Designing a minibinder against a DUF309 protein

The target, a DUF309 domain-containing protein from Archaea: MPQPKARELSQDEMNLLEEGLEEFDNGRYWHAHESWEDLWNSLKRRFAPPEEVLLVQGMIQTSALLLHYENKNHRGVTSQWEKLYPKLQDWGVAWGLDIATHLTAIETFAADVNLWSKDPRGHLFPRA

The starting design, a 64-residue minibinder: MPEDLTEEESQAFYEYVMAHRPELAHELEPFFFPPSAEPPVTPEIEREAEEITAIVRAQLAARQ

Co-folded model of the target and the binder:
Amino acid sequence: MPQPKARELSQDEMNLLEEGLEEFDNGRYWHAHESWEDLWNSLKRRFAPPEEVLLVQGMIQTSALLLHYENKNHRGVTSQWEKLYPKLQDWGVAWGLDIATHLTAIETFAADVNLWSKDPRGHLFPRA
Amino acid sequence: MPEDLTEEESQAFYEYVMAHRPELAHELEPFFFPPSAEPPVTPEIEREAEEITAIVRAQLAARQ
Repeated sequence: MPQPKARELSQDEMNLLEEGLEEFDNGRYWHAHESWEDLWNSLKRRFAPPEEVLLVQGMIQTSALLLHYENKNHRGVTSQWEKLYPKLQDWGVAWGLDIATHLTAIETFAADVNLWSKDPRGHLFPRA
Repeated sequence: MPEDLTEEESQAFYEYVMAHRPELAHELEPFFFPPSAEPPVTPEIEREAEEITAIVRAQLAARQ
């Protein structure tokens, strides 16, 4: 199945993406999701392709999943995984990010909710 | 109801729920993120959110 391709972000949108990435890579998952919500709202305002709007929403949900994981919230992790998977599953690379590798890593946290054996702070958002 | 929360208040709201009311975490998901997420917000859950908002605002005000 062909992978979707993301269009170029504006400079302001790229800045929001990068701000969220910095927060995410430093384990500040609450702040990452807020930066990416601003990006998500920008995409919606300009009527970006629906798959890109869903991509950003799915990225936000991976940050929410890791926040729930840190709090050992089984239902929160499982619910976010169920919502984010269909949004991200067909992507490979977008905006210089390796979405497929990120999704695979997030799946390992979602699968670990009976053990809580992993450290989310060891996972950085993969670049392509 | 608590849609006019500041970023600081929103984070404190989430942290309060995880620490003190984790049983409500699922029902409060639409307040955390994203706003259109399920489940539907019931009047009982709106009341819980308002009570938690009041607690969080009082806690933040006491720090200043």

The target's site is mostly helical. It offers nonpolar residues (Trp30, Trp40, Ile60, Ala64, Leu67), polar ones such as His33, Gln61 and His68, acids (Glu34, Glu37, Asp38) and bases (Arg75, Lys83, Lys87). The binder faces it with two helices and the loop that follows them. Every structure here, and every verdict on binding, is computed rather than measured.

1. Q: In the binder, Glu7 lies against the like-charged target Glu34, Tyr14 touches target Trp30, Leu67 and His68, and Phe33 touches target His33 and Ala64. What's the likely effect of Glu7→Lys, Tyr14→Asn and Phe33→His? A: Likely a loss in binding, so the starting design stays. The variant cannot be placed reliably on the target. Losing two large nonpolar rings may outweigh any relief of charge repulsion.

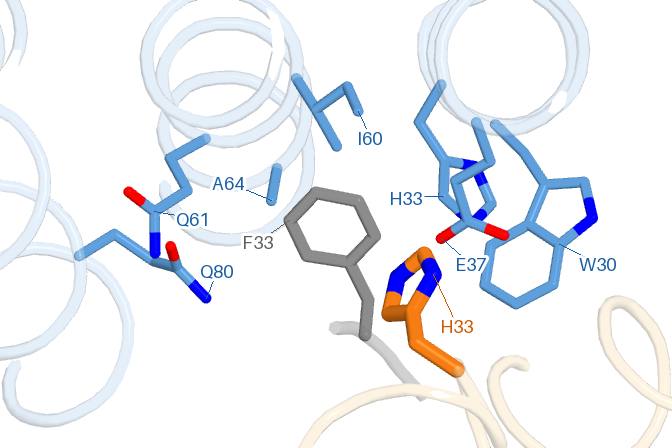
Phe33→His, overlaid on the earlier pose, with the old side chain gray, the new one orange and target residues including Trp30, His33 and Ala64 blue. In every panel, a dashed line is a polar contact in that particular model; the description keeps to bonds found in a majority of the models.

2. Q: Binder Glu7 neighbors target Glu34, Phe32 in the second helix grazes target Trp30, His33 and Glu37, and loop residue Ala37 has no lasting contact. Do Glu7→Ile, Phe32→Lys and Ala37→Gly improve binding? A: No, predicted binding is worse, and the set is dropped. With no dependable model of the complex, contacts cannot explain why.

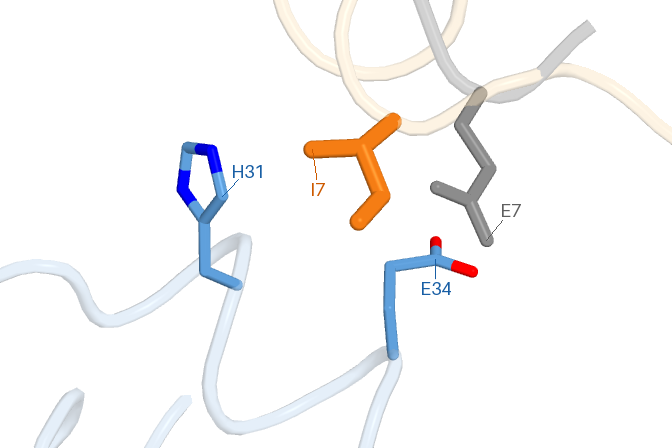
Glu7→Ile beside target His31 and Glu34.

3. Q: Pro35, in the binder's loop, rests against target Trp40. If the binder carried Pro35→Val, would binding get stronger? A: Yes, it is predicted to get much stronger, making this the best design so far. Valine reaches target Trp40, Gln57, Ile60 and Gln61, and its backbone hydrogen-bonds to Gln57. The branched side chain probably fills this pocket better, and replacing proline also frees a backbone NH.

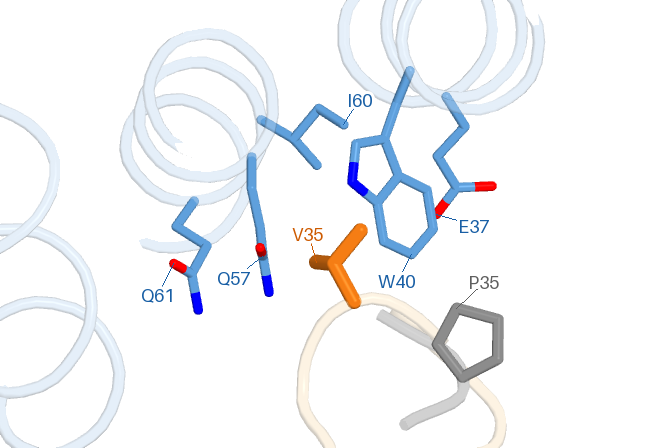
Pro35→Val among target Trp40, Gln57, Ile60 and Gln61, with the old binder overlaid on the new pose.

4. Q: On the binder's first helix, Glu7 meets target Glu34 and Met18 meets target Asn71, while Pro39 in the loop has no regular partner. Might Glu7→Arg, Met18→Tyr and Pro39→Glu make a weaker binder? A: Not weaker; predicted to be stronger, in fact, and all three are carried forward. Arg7 forms a salt bridge with target Asp38, and Glu39 with target Lys83. Tyr18 lies against target His68, Asn71 and Asn73, hydrogen-bonding to His68 and Asn73. Better charge matching and the added ring could both help, but this trial cannot separate them.

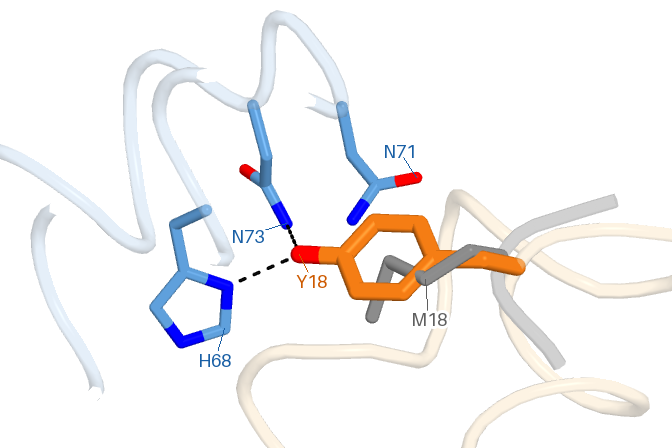
Met18→Tyr beside target His68, Asn71 and Asn73.

5. Q: Binder Tyr14 hydrogen-bonds to target Asn71, Tyr18 to target His68 and Asn73, and His26 in the second helix leans on target Arg75. What's the likely effect of Tyr14→Phe, Tyr18→Met and His26→Asp? A: Likely a loss in binding, so none is kept. The tyrosines' hydrogen bonds disappear. Asp26 forms a salt bridge with target Arg75, but binder Glu27 loses its own, so the new acid may bring little compensation.

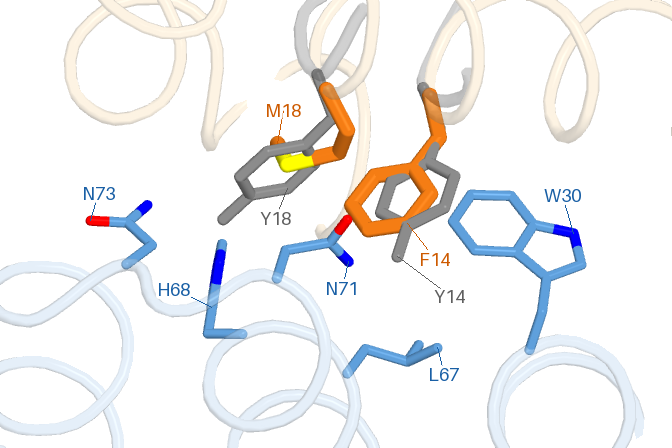
Tyr14→Phe and Tyr18→Met with target Trp30, Leu67, His68, Asn71 and Asn73.

6. Q: The binder's loop residue Phe33 now nestles among target Trp30, His33, Ala64, Leu67 and His68. Does Phe33→Glu make it bind better? A: No, it is predicted to bind far worse, and Phe33 stays. Glutamate offers only a hydrogen bond to target His68. A charged group probably suits this aromatic and nonpolar pocket poorly, since shedding its surrounding water is costly.

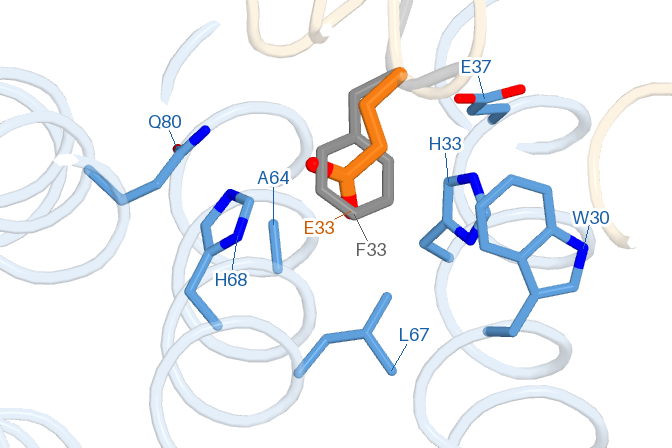
Phe33→Glu among target Trp30, His33, Ala64, Leu67 and His68.

7. Q: Binder Gln11 touches target Trp30, His26 touches target Arg75, and Glu38 in the loop engages target Gln61, Lys83 and Lys87. With Gln11→Arg, His26→Asp and Glu38→Asp, would binding get stronger? A: No, it is expected to weaken greatly, and the set is discarded. Arg11 bonds to target His31 and Glu34, Asp26 to target Asn73, and the binder's Asp38 to target Lys83. However, position 38 lets go of target Gln61 and Lys87, and binder Tyr14 and Tyr18 lose some packing. The new polar links apparently fail to repay those losses.

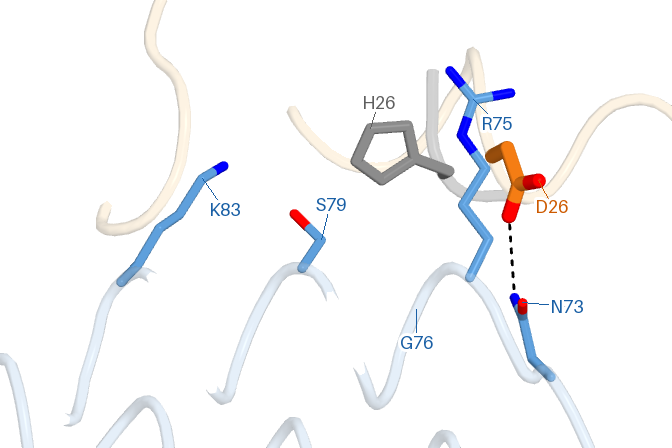
His26→Asp near target Asn73 and Arg75.

8. Q: Gln11, on the binder's first helix, sits against target Trp30. Could you tell me whether Gln11→Leu makes a weaker binder? A: Not weaker, just about equivalent in the prediction, so Gln11 remains. Leucine touches the same tryptophan, suggesting that either side chain supplies enough surface.

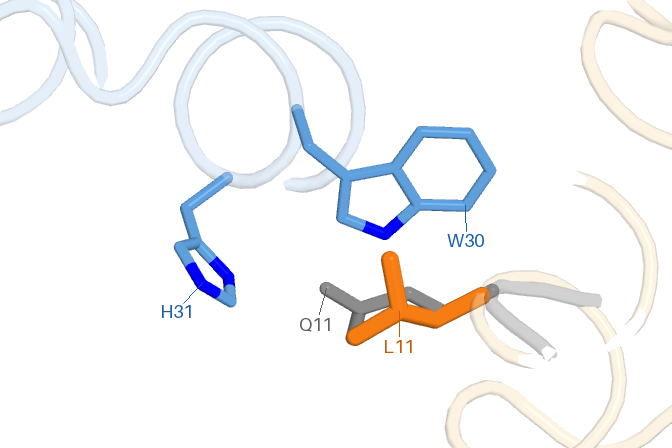
Gln11→Leu beside target Trp30 and His31.

9. Q: Ser36, in the binder's loop, touches target Gln61, and its backbone hydrogen-bonds to target Gln61 and Gln80. What's the likely effect of Ser36→Leu? A: Likely a large loss in binding, so serine is retained. Leucine still touches target Gln61, but the backbone bonds vanish, as does binder Glu38's bond to Gln61. The extra bulk probably pushes the loop out of position.

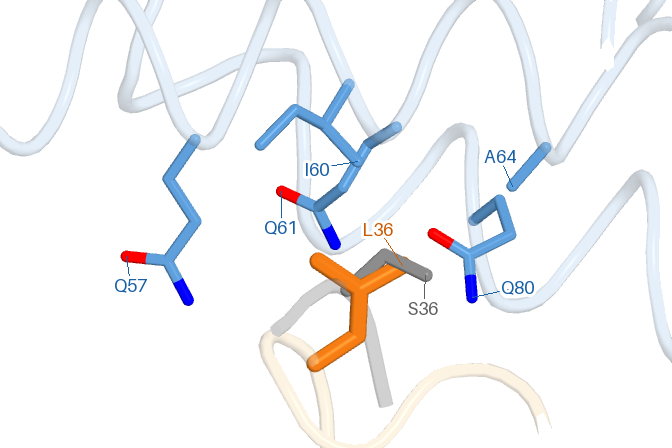
Ser36→Leu near target Gln61, Ala64 and Gln80.

10. Q: Binder Leu24, in the second helix, has no persistent contact, Val35 occupies the pocket at target Trp40 and Ile60, and Glu38 reaches target Gln61, Lys83 and Lys87. Do Leu24→Arg, Val35→Gly and Glu38→Asp improve binding? A: No, modelled binding is far worse, and none is adopted. Arg24 finds no partner, and the binder's Asp38 keeps only the salt bridge to target Lys87. Gly35 preserves the backbone bond to target Gln57 but empties the pocket, plausibly part of the cost.

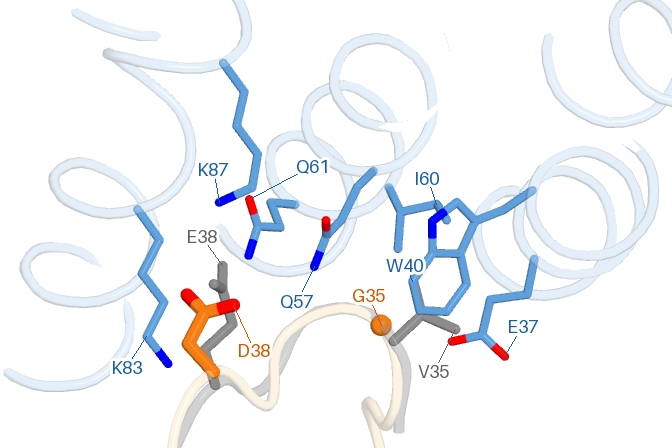
Val35→Gly and Glu38→Asp with target Trp40, Gln57, Ile60, Lys83 and Lys87.

11. Q: Glu27, on the binder's second helix, forms a salt bridge with target Arg75. If the binder carried Glu27→Asp, would binding get stronger? A: No, it is predicted to weaken instead, so Glu27 stays. The bridge survives, but binder Ser36 loses its packing against target Gln61 and its backbone bond to target Gln80. Perhaps the binder must shift for the shorter acid to reach.

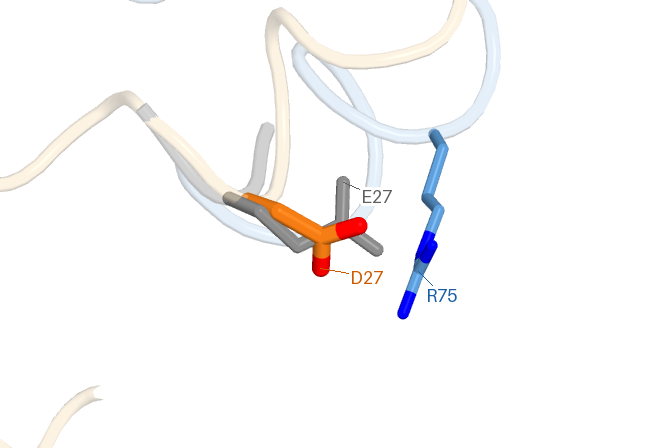
Glu27→Asp beside target Arg75.

12. Q: Binder Ser10, on the first helix, brushes target Trp30, while in the loop Pro34 rests on target Glu37 and Glu39 pairs with target Lys83. Might Ser10→Ile, Pro34→Arg and Glu39→Leu make a weaker binder? A: Yes, a much weaker one by prediction, and the set is dropped. No trustworthy bound arrangement emerges. Leucine cannot form the salt bridge, but the cause remains uncertain.

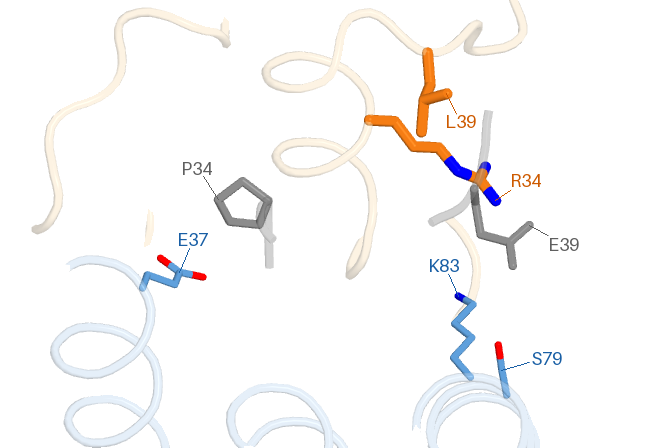
Glu39→Leu and Pro34→Arg, overlaid on the earlier pose, with target Glu37, Ser79 and Lys83.

13. Q: Binder Arg7 lies along target Glu34 and forms a salt bridge with target Asp38. What's the likely effect of Arg7→Val? A: Likely a steep loss in binding, so arginine is kept. Valine touches target Trp30 instead, and binder Tyr14, Tyr18 and Phe33 lose contacts around target His68 and Asn71. Arginine's hold on the acidic patch may steady the whole helix, although the lysine in trial 1 suggests that positive charge here cannot offset damage elsewhere.

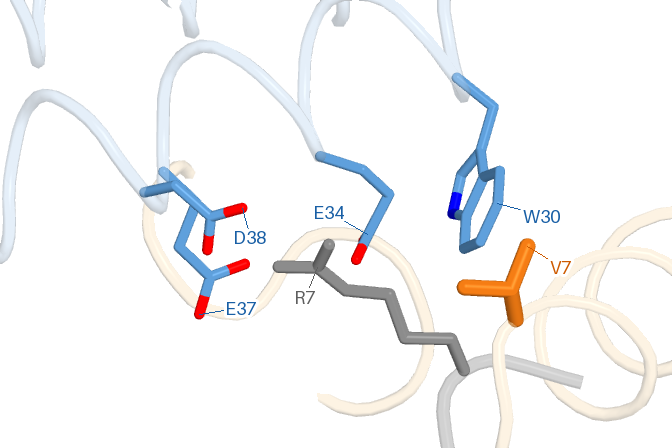
Arg7→Val with target Trp30, Glu34, Glu37 and Asp38.

14. Q: Binder Phe33 fills the pocket lined by target Trp30, His33, Ala64, Leu67 and His68. Does Phe33→Asn make it bind better? A: No, computed binding is far worse, and phenylalanine remains. Asparagine makes only a hydrogen bond to target His33. Since a neutral replacement suffers as glutamate does, losing the ring probably matters regardless of charge.

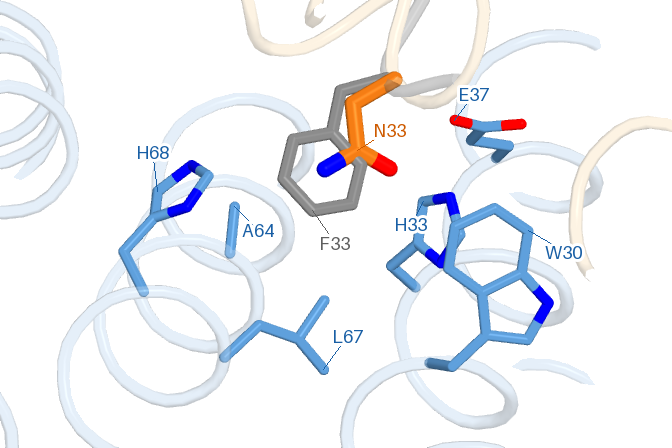
Phe33→Asn among target Trp30, His33, Ala64, Leu67 and His68.

15. Q: Binder Ser10 skims target Trp30, Pro34 touches target Glu37, and Ala37 just reaches target Gln80 and Lys83. With Ser10→Asn, Pro34→Val and Ala37→Ser, would binding get stronger? A: No, it is expected to stay about the same, leaving the best design so far unchanged. Asn10 settles against target Trp30, Val34 keeps the contact with target Glu37, and Ser37 has no stable partner. Small gains and losses across the interface seem to cancel.

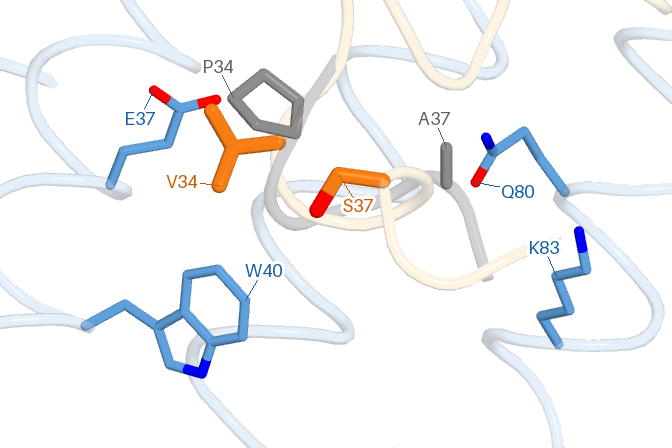
Pro34→Val and Ala37→Ser with target Glu37, Trp40, Gln80 and Lys83.

16. Q: Phe32, ending the binder's second helix, lies against target Trp30. Could you tell me whether Phe32→Asp makes a weaker binder? A: Yes, it is predicted to be much weaker, and the substitution is rejected. Aspartate only grazes target Trp30 and His33, while binder Tyr18 and Phe33 lose their packing against target His68. The ring probably covers the tryptophan and helps seat its neighbors.

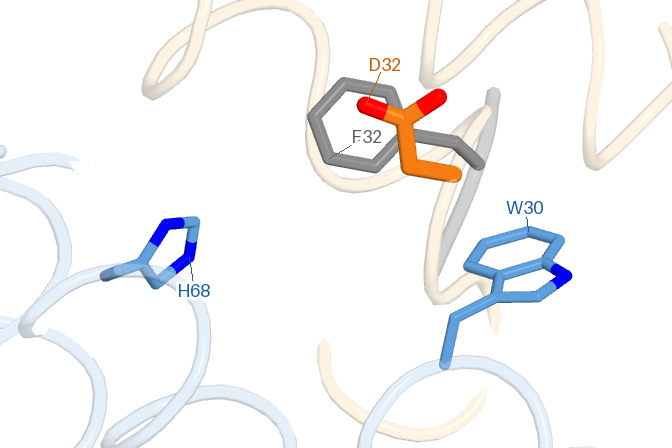
Phe32→Asp with target Trp30 and His68.

The best design overall comes from trial 4. It carries Glu7→Arg, Met18→Tyr, Pro35→Val and Pro39→Glu, has a confidently modelled interface, and is predicted to bind far better than the start.

Its sequence: MPEDLTREESQAFYEYVYAHRPELAHELEPFFFPVSAEEPVTPEIEREAEEITAIVRAQLAARQ

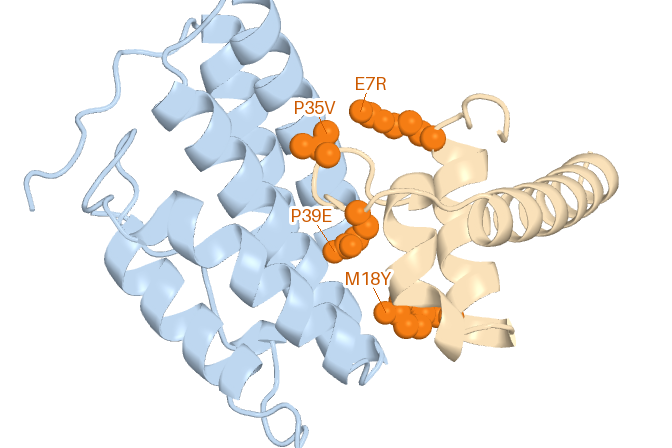
The final complex, with the target pale blue, the binder pale orange and the substituted side chains as orange spheres.

The predictions favor a binder with nonpolar anchors: Phe33 in the pocket around target Ala64 and Leu67, Phe32 on target Trp30, and Val35 against target Trp40 and Ile60. Beside them, a small residue such as Ser36 appears to let the loop's backbone bond to target Gln61 and Gln80. Single substitutions support each of these choices.

Around those anchors, they favor long side chains of complementary charge, with binder Arg7 facing target Glu34 and Asp38, and Glu27 facing target Arg75. Binder Glu38 and Glu39 near the target's lysines, and Tyr14 and Tyr18 near target His68 and Asn71, also look useful, though they are tested only in combination. Binder positions 10, 11, 34 and 37 seem to tolerate some uncharged replacements. The predictions argue against small polar or acidic residues in place of the phenylalanines, bulk at position 36, shortening Glu27, and adding salt bridges at the expense of existing packing and hydrogen bonds.